Designing a minibinder against Treponema Cas2

The CRISPR-associated endoribonuclease Cas2 from Treponema offers a chemically mixed site, where aromatic and aliphatic side chains lie among charged and polar groups on strands and loops. A binder has to cover the nonpolar surface without burying polar atoms that are left with no partner.

Target sequence: MIYYIAYDISDTDARTKTAQLLENIGTRIQHSLFSCELVPAHLDDVFDQLSALIDPECDSLHIYPVCHTCVQGIKVLGKPPCPLEIPYFML

Starting design, a 77-residue minibinder: SAEEAIYEIKRLRARWRESDRARLRDVALRLARALGATRVRVEPDVIFFDFDRDGERYILMVFTAYPKPIIHVIRNR

In silico complex, binder last:
Amino acid sequence: MIYYIAYDISDTDARTKTAQLLENIGTRIQHSLFSCELVPAHLDDVFDQLSALIDPECDSLHIYPVCHTCVQGIKVLGKPPCPLEIPYFML
Amino acid sequence: SAEEAIYEIKRLRARWRESDRARLRDVALRLARALGATRVRVEPDVIFFDFDRDGERYILMVFTAYPKPIIHVIRNR
Repeated sequence: MIYYIAYDISDTDARTKTAQLLENIGTRIQHSLFSCELVPAHLDDVFDQLSALIDPECDSLHIYPVCHTCVQGIKVLGKPPCPLEIPYFML
Repeated sequence: SAEEAIYEIKRLRARWRESDRARLRDVALRLARALGATRVRVEPDVIFFDFDRDGERYILMVFTAYPKPIIHVIRNR
């Protein structure tokens, strides 16, 4: 299954480790966005590893399973950005 | 403008119909242009682009694969 994994990590060491982990299992799409083909059990392991690297008070981790029945599988950890003029849509 | 595109996206999502999916893609691309976006990527199920705001860089993600569209933003450090 294809997952998009996006992150906003302030600590440089944690950010580097996150990128290195994701480069081993997927393709970088944008600076902080990866596309990874994983089975769900492997995604759970990846999520656990990434969760240990981030500080939810100042970082964010977003995971999107790409299939039309997969909306319940979206994972968002941390504090999503809220630019005043561009609303954040969780709808 | 970006404000007009955001408003149209909100309207489409509020009264979502499957036939709106192509229109959402068009509006998302107009939003990207209005924001001066870079690295615009159009996939069958999602559109991403980078944009700058107030000295910060963001990734906007428009997921069109789900039964109702999801639009998320994350800071792109």

All structures here are models, and each effect on binding comes from a computed interface score rather than an experiment. Mutations are always in the binder, and each trial is made on the running best and compared with it.

Trial 1. With P67T and I71V, predicted affinity decreases sharply, and the starting design remains the running best. Binder P67, in a loop, rests against target H68, while I71 in strand 4 contacts target F89. The variant cannot be placed reliably on the target. A looser loop or a shorter hydrophobic side chain could be responsible.

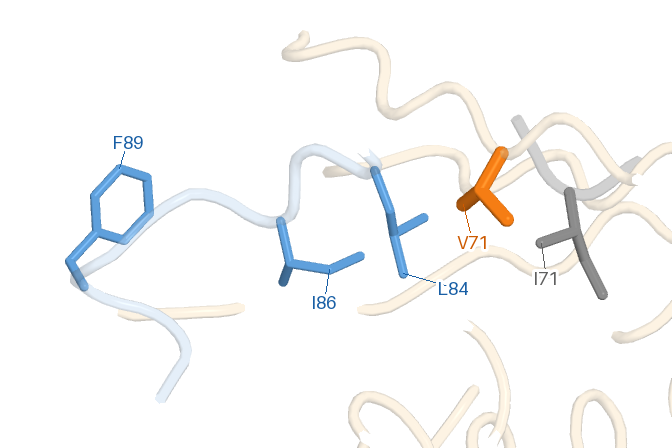
I71V near target L84, I86 and F89, with the old side chain gray, the new one orange and target residues blue. Throughout, dashed lines are the polar contacts of just the one model drawn; the discussion ignores those that don't recur across predictions.

Trial 2. E3R, I6V and P67T together are far inferior by the score and are discarded. In helix 1, E3 has no lasting contact, whereas I6 leans on target I86, which a shorter valine might not reach. No dependable complex emerges to test that idea.

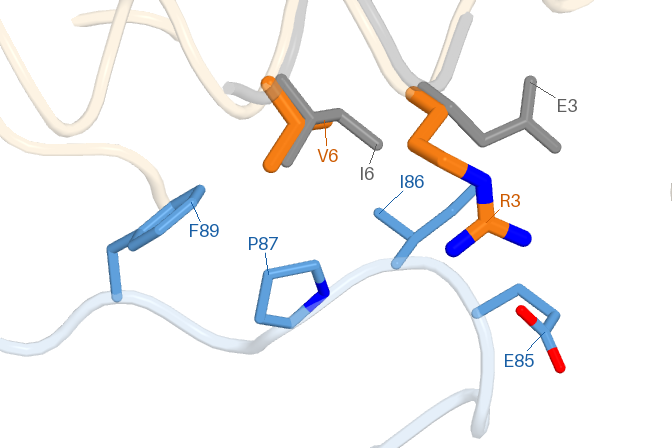
I6V and E3R, overlaid on the earlier pose, near target E85, I86, P87 and F89.

Trial 3. M61L, P67T and R77W are computed to be strongly unfavorable, leaving the binding mode unresolved. M61 in strand 3 covers target A6 and Y64, and the terminal R77 forms a salt bridge with target D8 that tryptophan cannot make. P67T is common to all the variants so far, which makes it suspect, but it has not been tested alone.

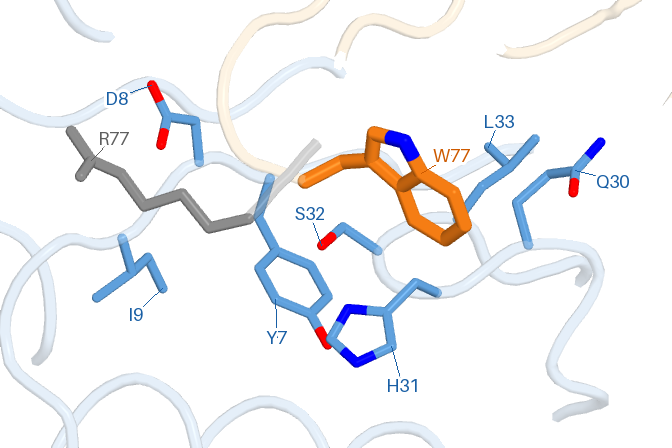
R77W, overlaid on the earlier pose, near target D8, H31 and S32.

Trial 4. Predicted affinity increases with F49L and D50S, and this pair in strand 2 enters the running best. Both original residues only graze target Q30. L49 has no persistent contact, but S50 hydrogen-bonds to Q30. A small, neutral hydroxyl plausibly suits that amide better than a carboxylate, which is costly to desolvate, although L49 may also contribute.

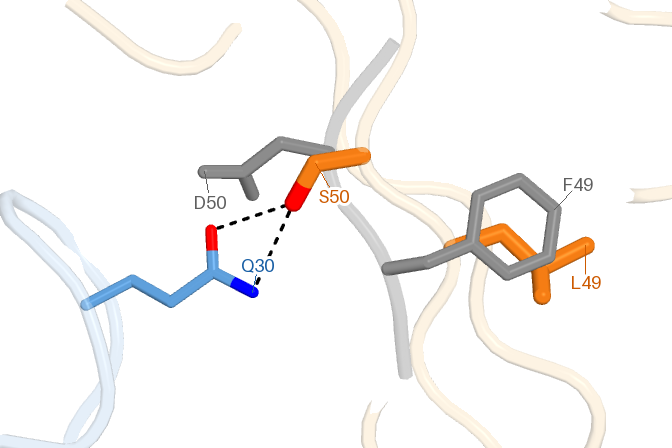
D50S and F49L beside target Q30.

Trial 5. The combination of E3Q, Y66E and R77Y decreases predicted affinity steeply and is dropped. Binder Y66, in a loop, hydrogen-bonds to the backbone of target P65 and nestles against C70, V71 and I74. Glutamate would bring a charge to that nonpolar patch, while Y77 gives up the pairing with target D8. Either might explain why no credible complex is found.

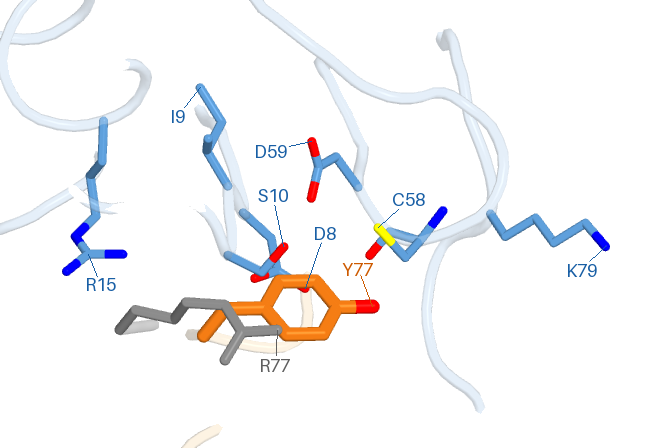
R77Y, overlaid on the earlier pose, near target D8, S10 and R15.

Trial 6. R39Q, R41G and F63P prove far inferior by the score, with no trustworthy placement. The arginines of strand 1 lie against target Q30 and I29, and F63 in strand 3 meets target Y64. Glycine removes a side chain and proline removes a backbone hydrogen-bond donor, so the binder's own sheet may suffer along with these contacts.

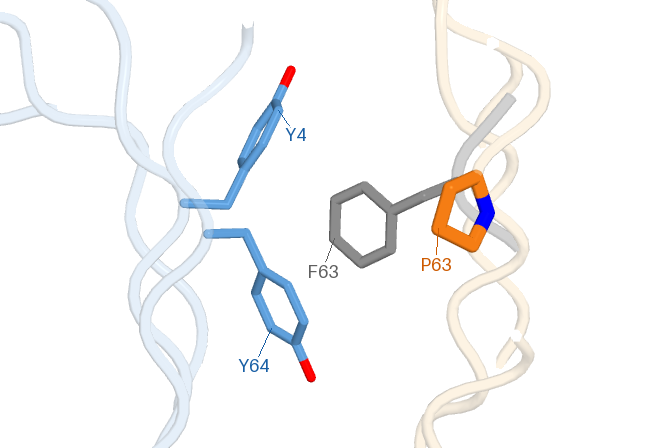
F63P, overlaid on the earlier pose, near target Y4 and Y64.

Trial 7. E3R, P67E and K68Q are computed to be favorable, and all three are carried forward. Like the proline, E67 touches target H68, but it adds a main-chain hydrogen bond to that residue and reaches T69. Unlike proline, glutamate has a backbone NH to offer, which may help. R3 merely brushes target L91, and position 68 still has no stable partner. The binder also shifts: its K10 forms a salt bridge with target E85, its I70 meets target V71 and I74, and its V73 leaves target P83. The gain therefore belongs to the set as a whole.

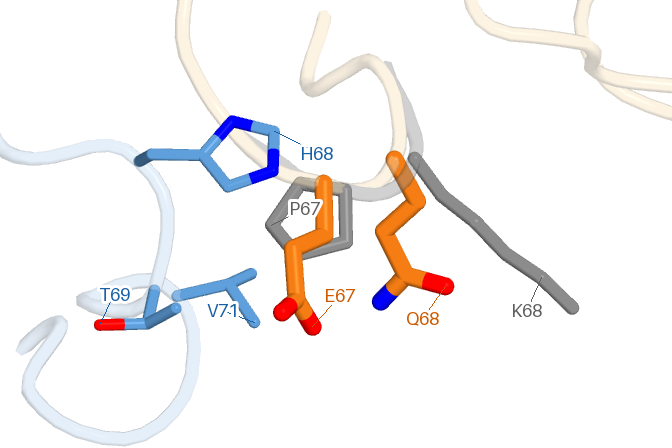
P67E and K68Q near target H68, T69 and V71.

Trial 8. Pairing I6V with R77W brings a large decrease in predicted affinity, so neither is kept. Binder I6 now sits against target L84, and R77 still pairs with target D8. The variant trims a hydrophobic anchor and removes the positive charge at once, and its uncertain placement leaves their effects inseparable.

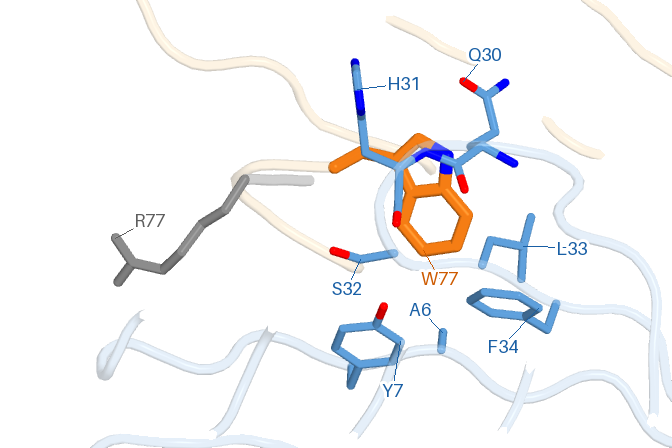
R77W, overlaid on the earlier pose, near target Y7, H31 and S32.

Trial 9. V73S alone is superior by the score and joins the running best. In strand 4, valine touches target C82 and shares a main-chain hydrogen bond with it. Serine instead bonds to the C82 backbone through its side chain, suggesting that a small polar group suits this exposed stretch of main chain. The gain comes even though binder R57 loses its hold on target H31 and binder N76 loses a hydrogen bond to the target S32 backbone.

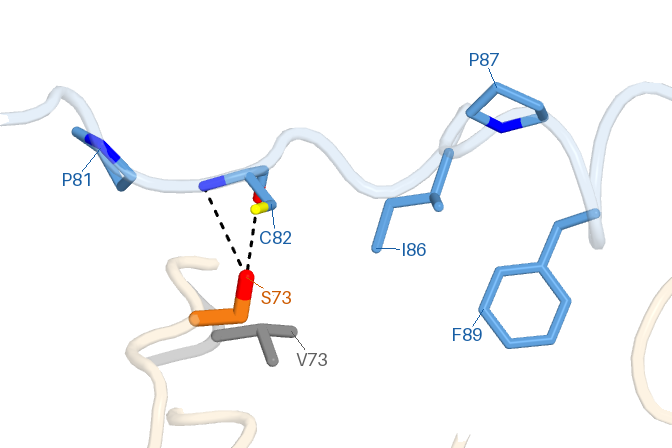
V73S near target P81, C82 and I86.

Trial 10. R21K with F63L is computed to be highly unfavorable and is set aside. R21 in helix 2 only skims target H68, while F63 lies against target Y64. Losing the aromatic pairing seems the likelier cause, but both residues change and the model settles on no clear complex.

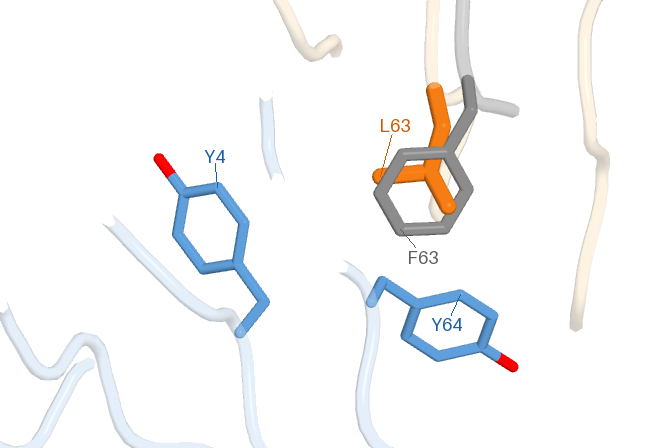
F63L near target Y4 and Y64.

Trial 11. Under I9M, S50T and E67L, predicted affinity decreases greatly and the binding mode becomes uncertain. Binder I9 in helix 1 contacts target L84, S50 bonds to Q30, and E67 lies along H68 and T69. Threonine keeps a hydroxyl and leucine keeps a backbone NH, so those groups alone do not secure the interface. The contacts do not reveal which change matters.

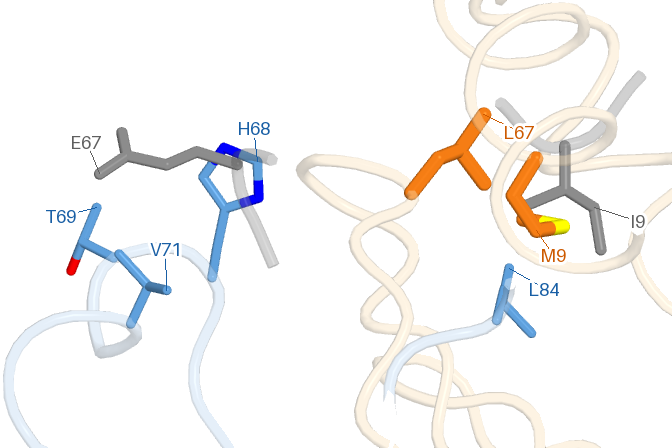
E67L and I9M, overlaid on the earlier pose, near target H68, T69 and L84.

Trial 12. The score rates E67D, Q68W and I74P as far inferior, and no convincing complex forms. Binder I74 in strand 4 fits against target A6, Y7, D8, S60 and H62, and proline could both vacate that site and distort the strand. The loop changes, shortening E67 by target H68 and enlarging Q68 by target V71, may add to the damage.

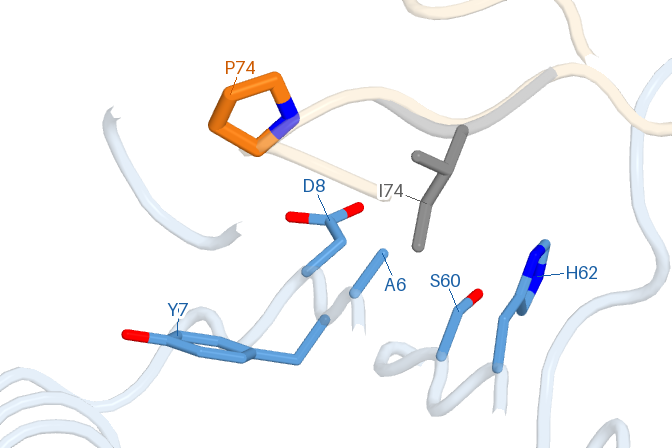
I74P, overlaid on the earlier pose, near target A6, Y7, D8, S60 and H62.

Trial 13. N76L by itself decreases predicted affinity drastically and is rejected. This loop asparagine only lightly touches target Q30, H31 and S32, yet the leucine variant has no reliable placement. A hydrophobic group may fit poorly among these polar residues, but such faint contacts do not explain the size of the loss.

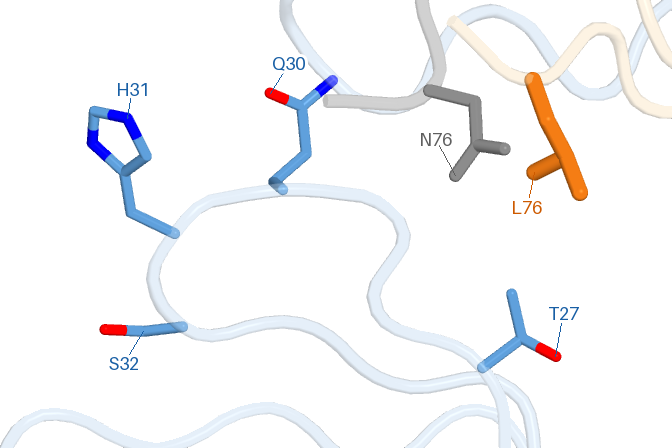
N76L near target Q30, H31 and S32.

Trial 14. F48L is computed to be unfavorable, so phenylalanine stays. From strand 2, its ring spans target Y4 and L33, whereas leucine holds only L33. Neighbors adjust: binder F63 picks up Y4, and R41 and E43 gain contacts with target I29, while contacts with target Q30, E85 and F89 disappear. The broad ring apparently fills this site better.

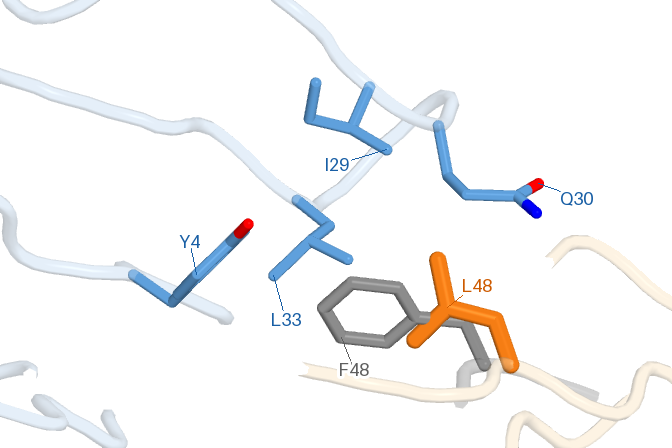
F48L near target Y4, I29 and L33.

Trial 15. I6A is inferior by the score and is not retained. Isoleucine reaches from helix 1 to target L84 and F89, but alanine keeps no regular contact. Binder K10 and A65 also lose their links to target E85 and H68, although N76 regains its bond to the S32 backbone. Position 6 seems to need hydrophobic bulk.

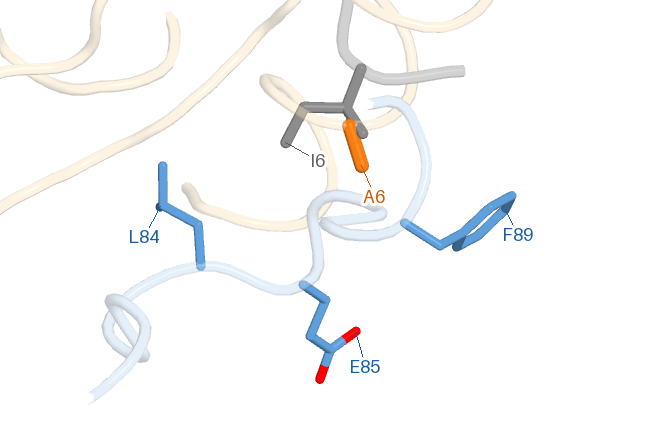
I6A near target L84, E85 and F89.

Trial 16. Predicted affinity decreases heavily with R75F and R77L, and the running best stands. R75 in strand 4 just brushes target Y7 and D8, while R77 touches S10 and forms the salt bridge with D8. Removing both positive charges beside an aspartate may explain why the model cannot position the variant.

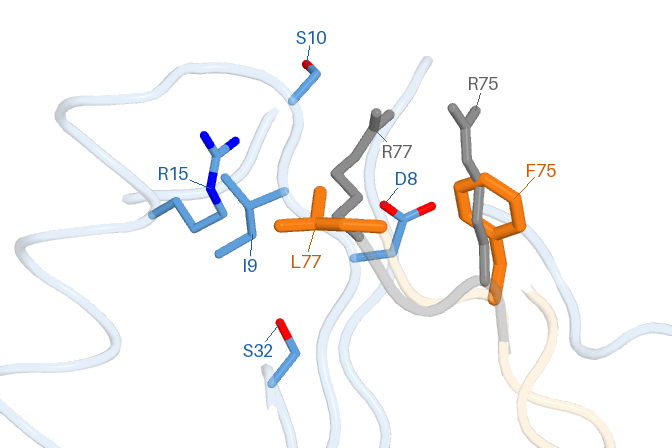
R75F and R77L, overlaid on the earlier pose, near target D8, S10 and R15.

Trial 17. S73A is computed to be strongly unfavorable, so serine is kept. Alanine still sits by target C82, but the side-chain hydrogen bond gives way to a main-chain one, as valine had. Since serine outperforms both a larger and a smaller nonpolar residue, its hydroxyl probably matters more than its size.

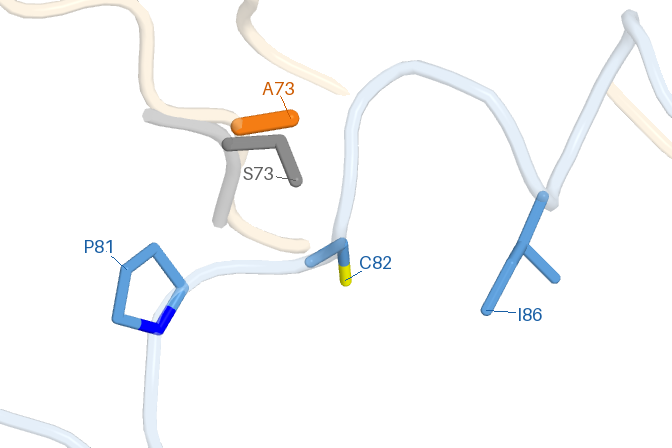
S73A near target P81, C82 and I86.

Trial 18. Together, R39Q, F48V and Y66W are far inferior by the score and yield no well-defined complex. Binder R39 contacts target Q30, and V48 shrinks a position where leucine already falls short. W66 lacks the tyrosine hydroxyl that can bond to the target P65 backbone, and it may crowd C70, V71 and I74. Any of these could contribute.

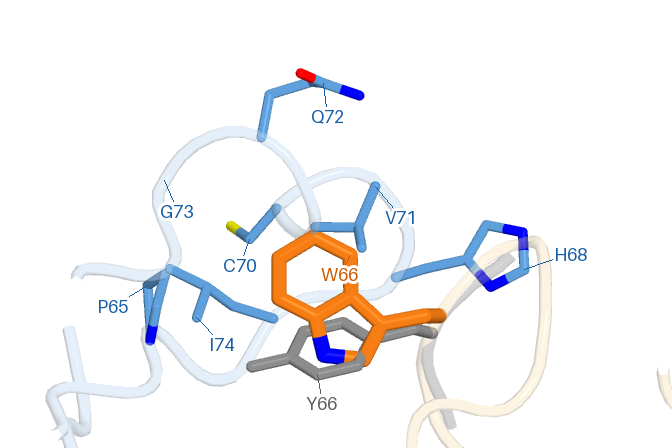
Y66W, overlaid on the earlier pose, near target P65, C70, V71 and I74.

Trial 19. L60T, M61Q and R75Y cause a large decrease in predicted affinity and are discarded. In strand 3, L60 meets target L84 and M61 meets target Y64, so polar replacements could weaken both hydrophobic contacts. Y75 also removes a charge near target D8. With no dependable model of the complex, these remain inferences.

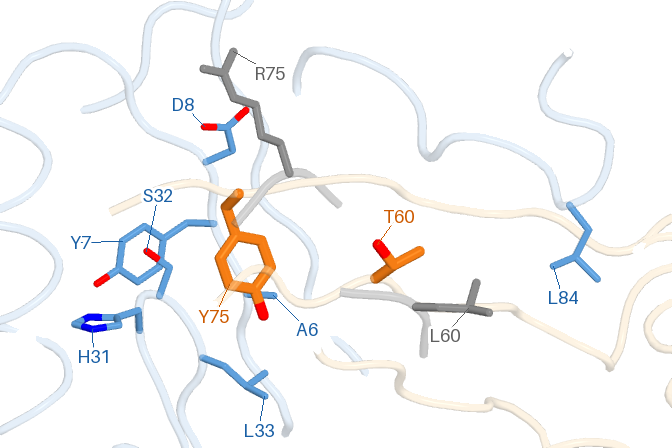
R75Y and L60T, overlaid on the earlier pose, near target Y7, D8 and L84.

The overall best is the design from trial 9, carrying E3R, F49L, D50S, P67E, K68Q and V73S. It is far superior to the start by the score, and its interface is modelled with confidence.

Final design: SAREAIYEIKRLRARWRESDRARLRDVALRLARALGATRVRVEPDVIFLSFDRDGERYILMVFTAYEQPIIHSIRNR

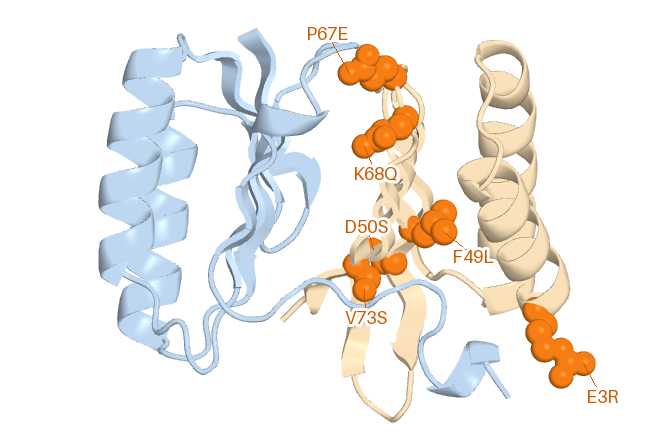
The final complex, with the target pale blue, the binder pale orange and side chains that differ from the start as orange spheres.

The predictions favor hydrophobic anchors combined with well-placed hydrogen bonds. Single mutations give the clearest guidance: a hydroxyl at binder position 73 for the target C82 backbone, an aromatic ring at 48 over target Y4 and L33, a bulky aliphatic residue at 6 against target L84 and F89, and asparagine rather than leucine at 76.

Less directly, they favor serine at 50 for target Q30, glutamate at 67 along target H68, tyrosine at 66 by target P65 and V71, and arginine at 77 for target D8. Nonpolar residues at 60, 61, 63 and 74 cover target L84, Y64 and the patch around A6. Variants that shrink these anchors, put proline in a strand or remove the terminal positive charge are all predicted to bind less well, though most carry several mutations at once.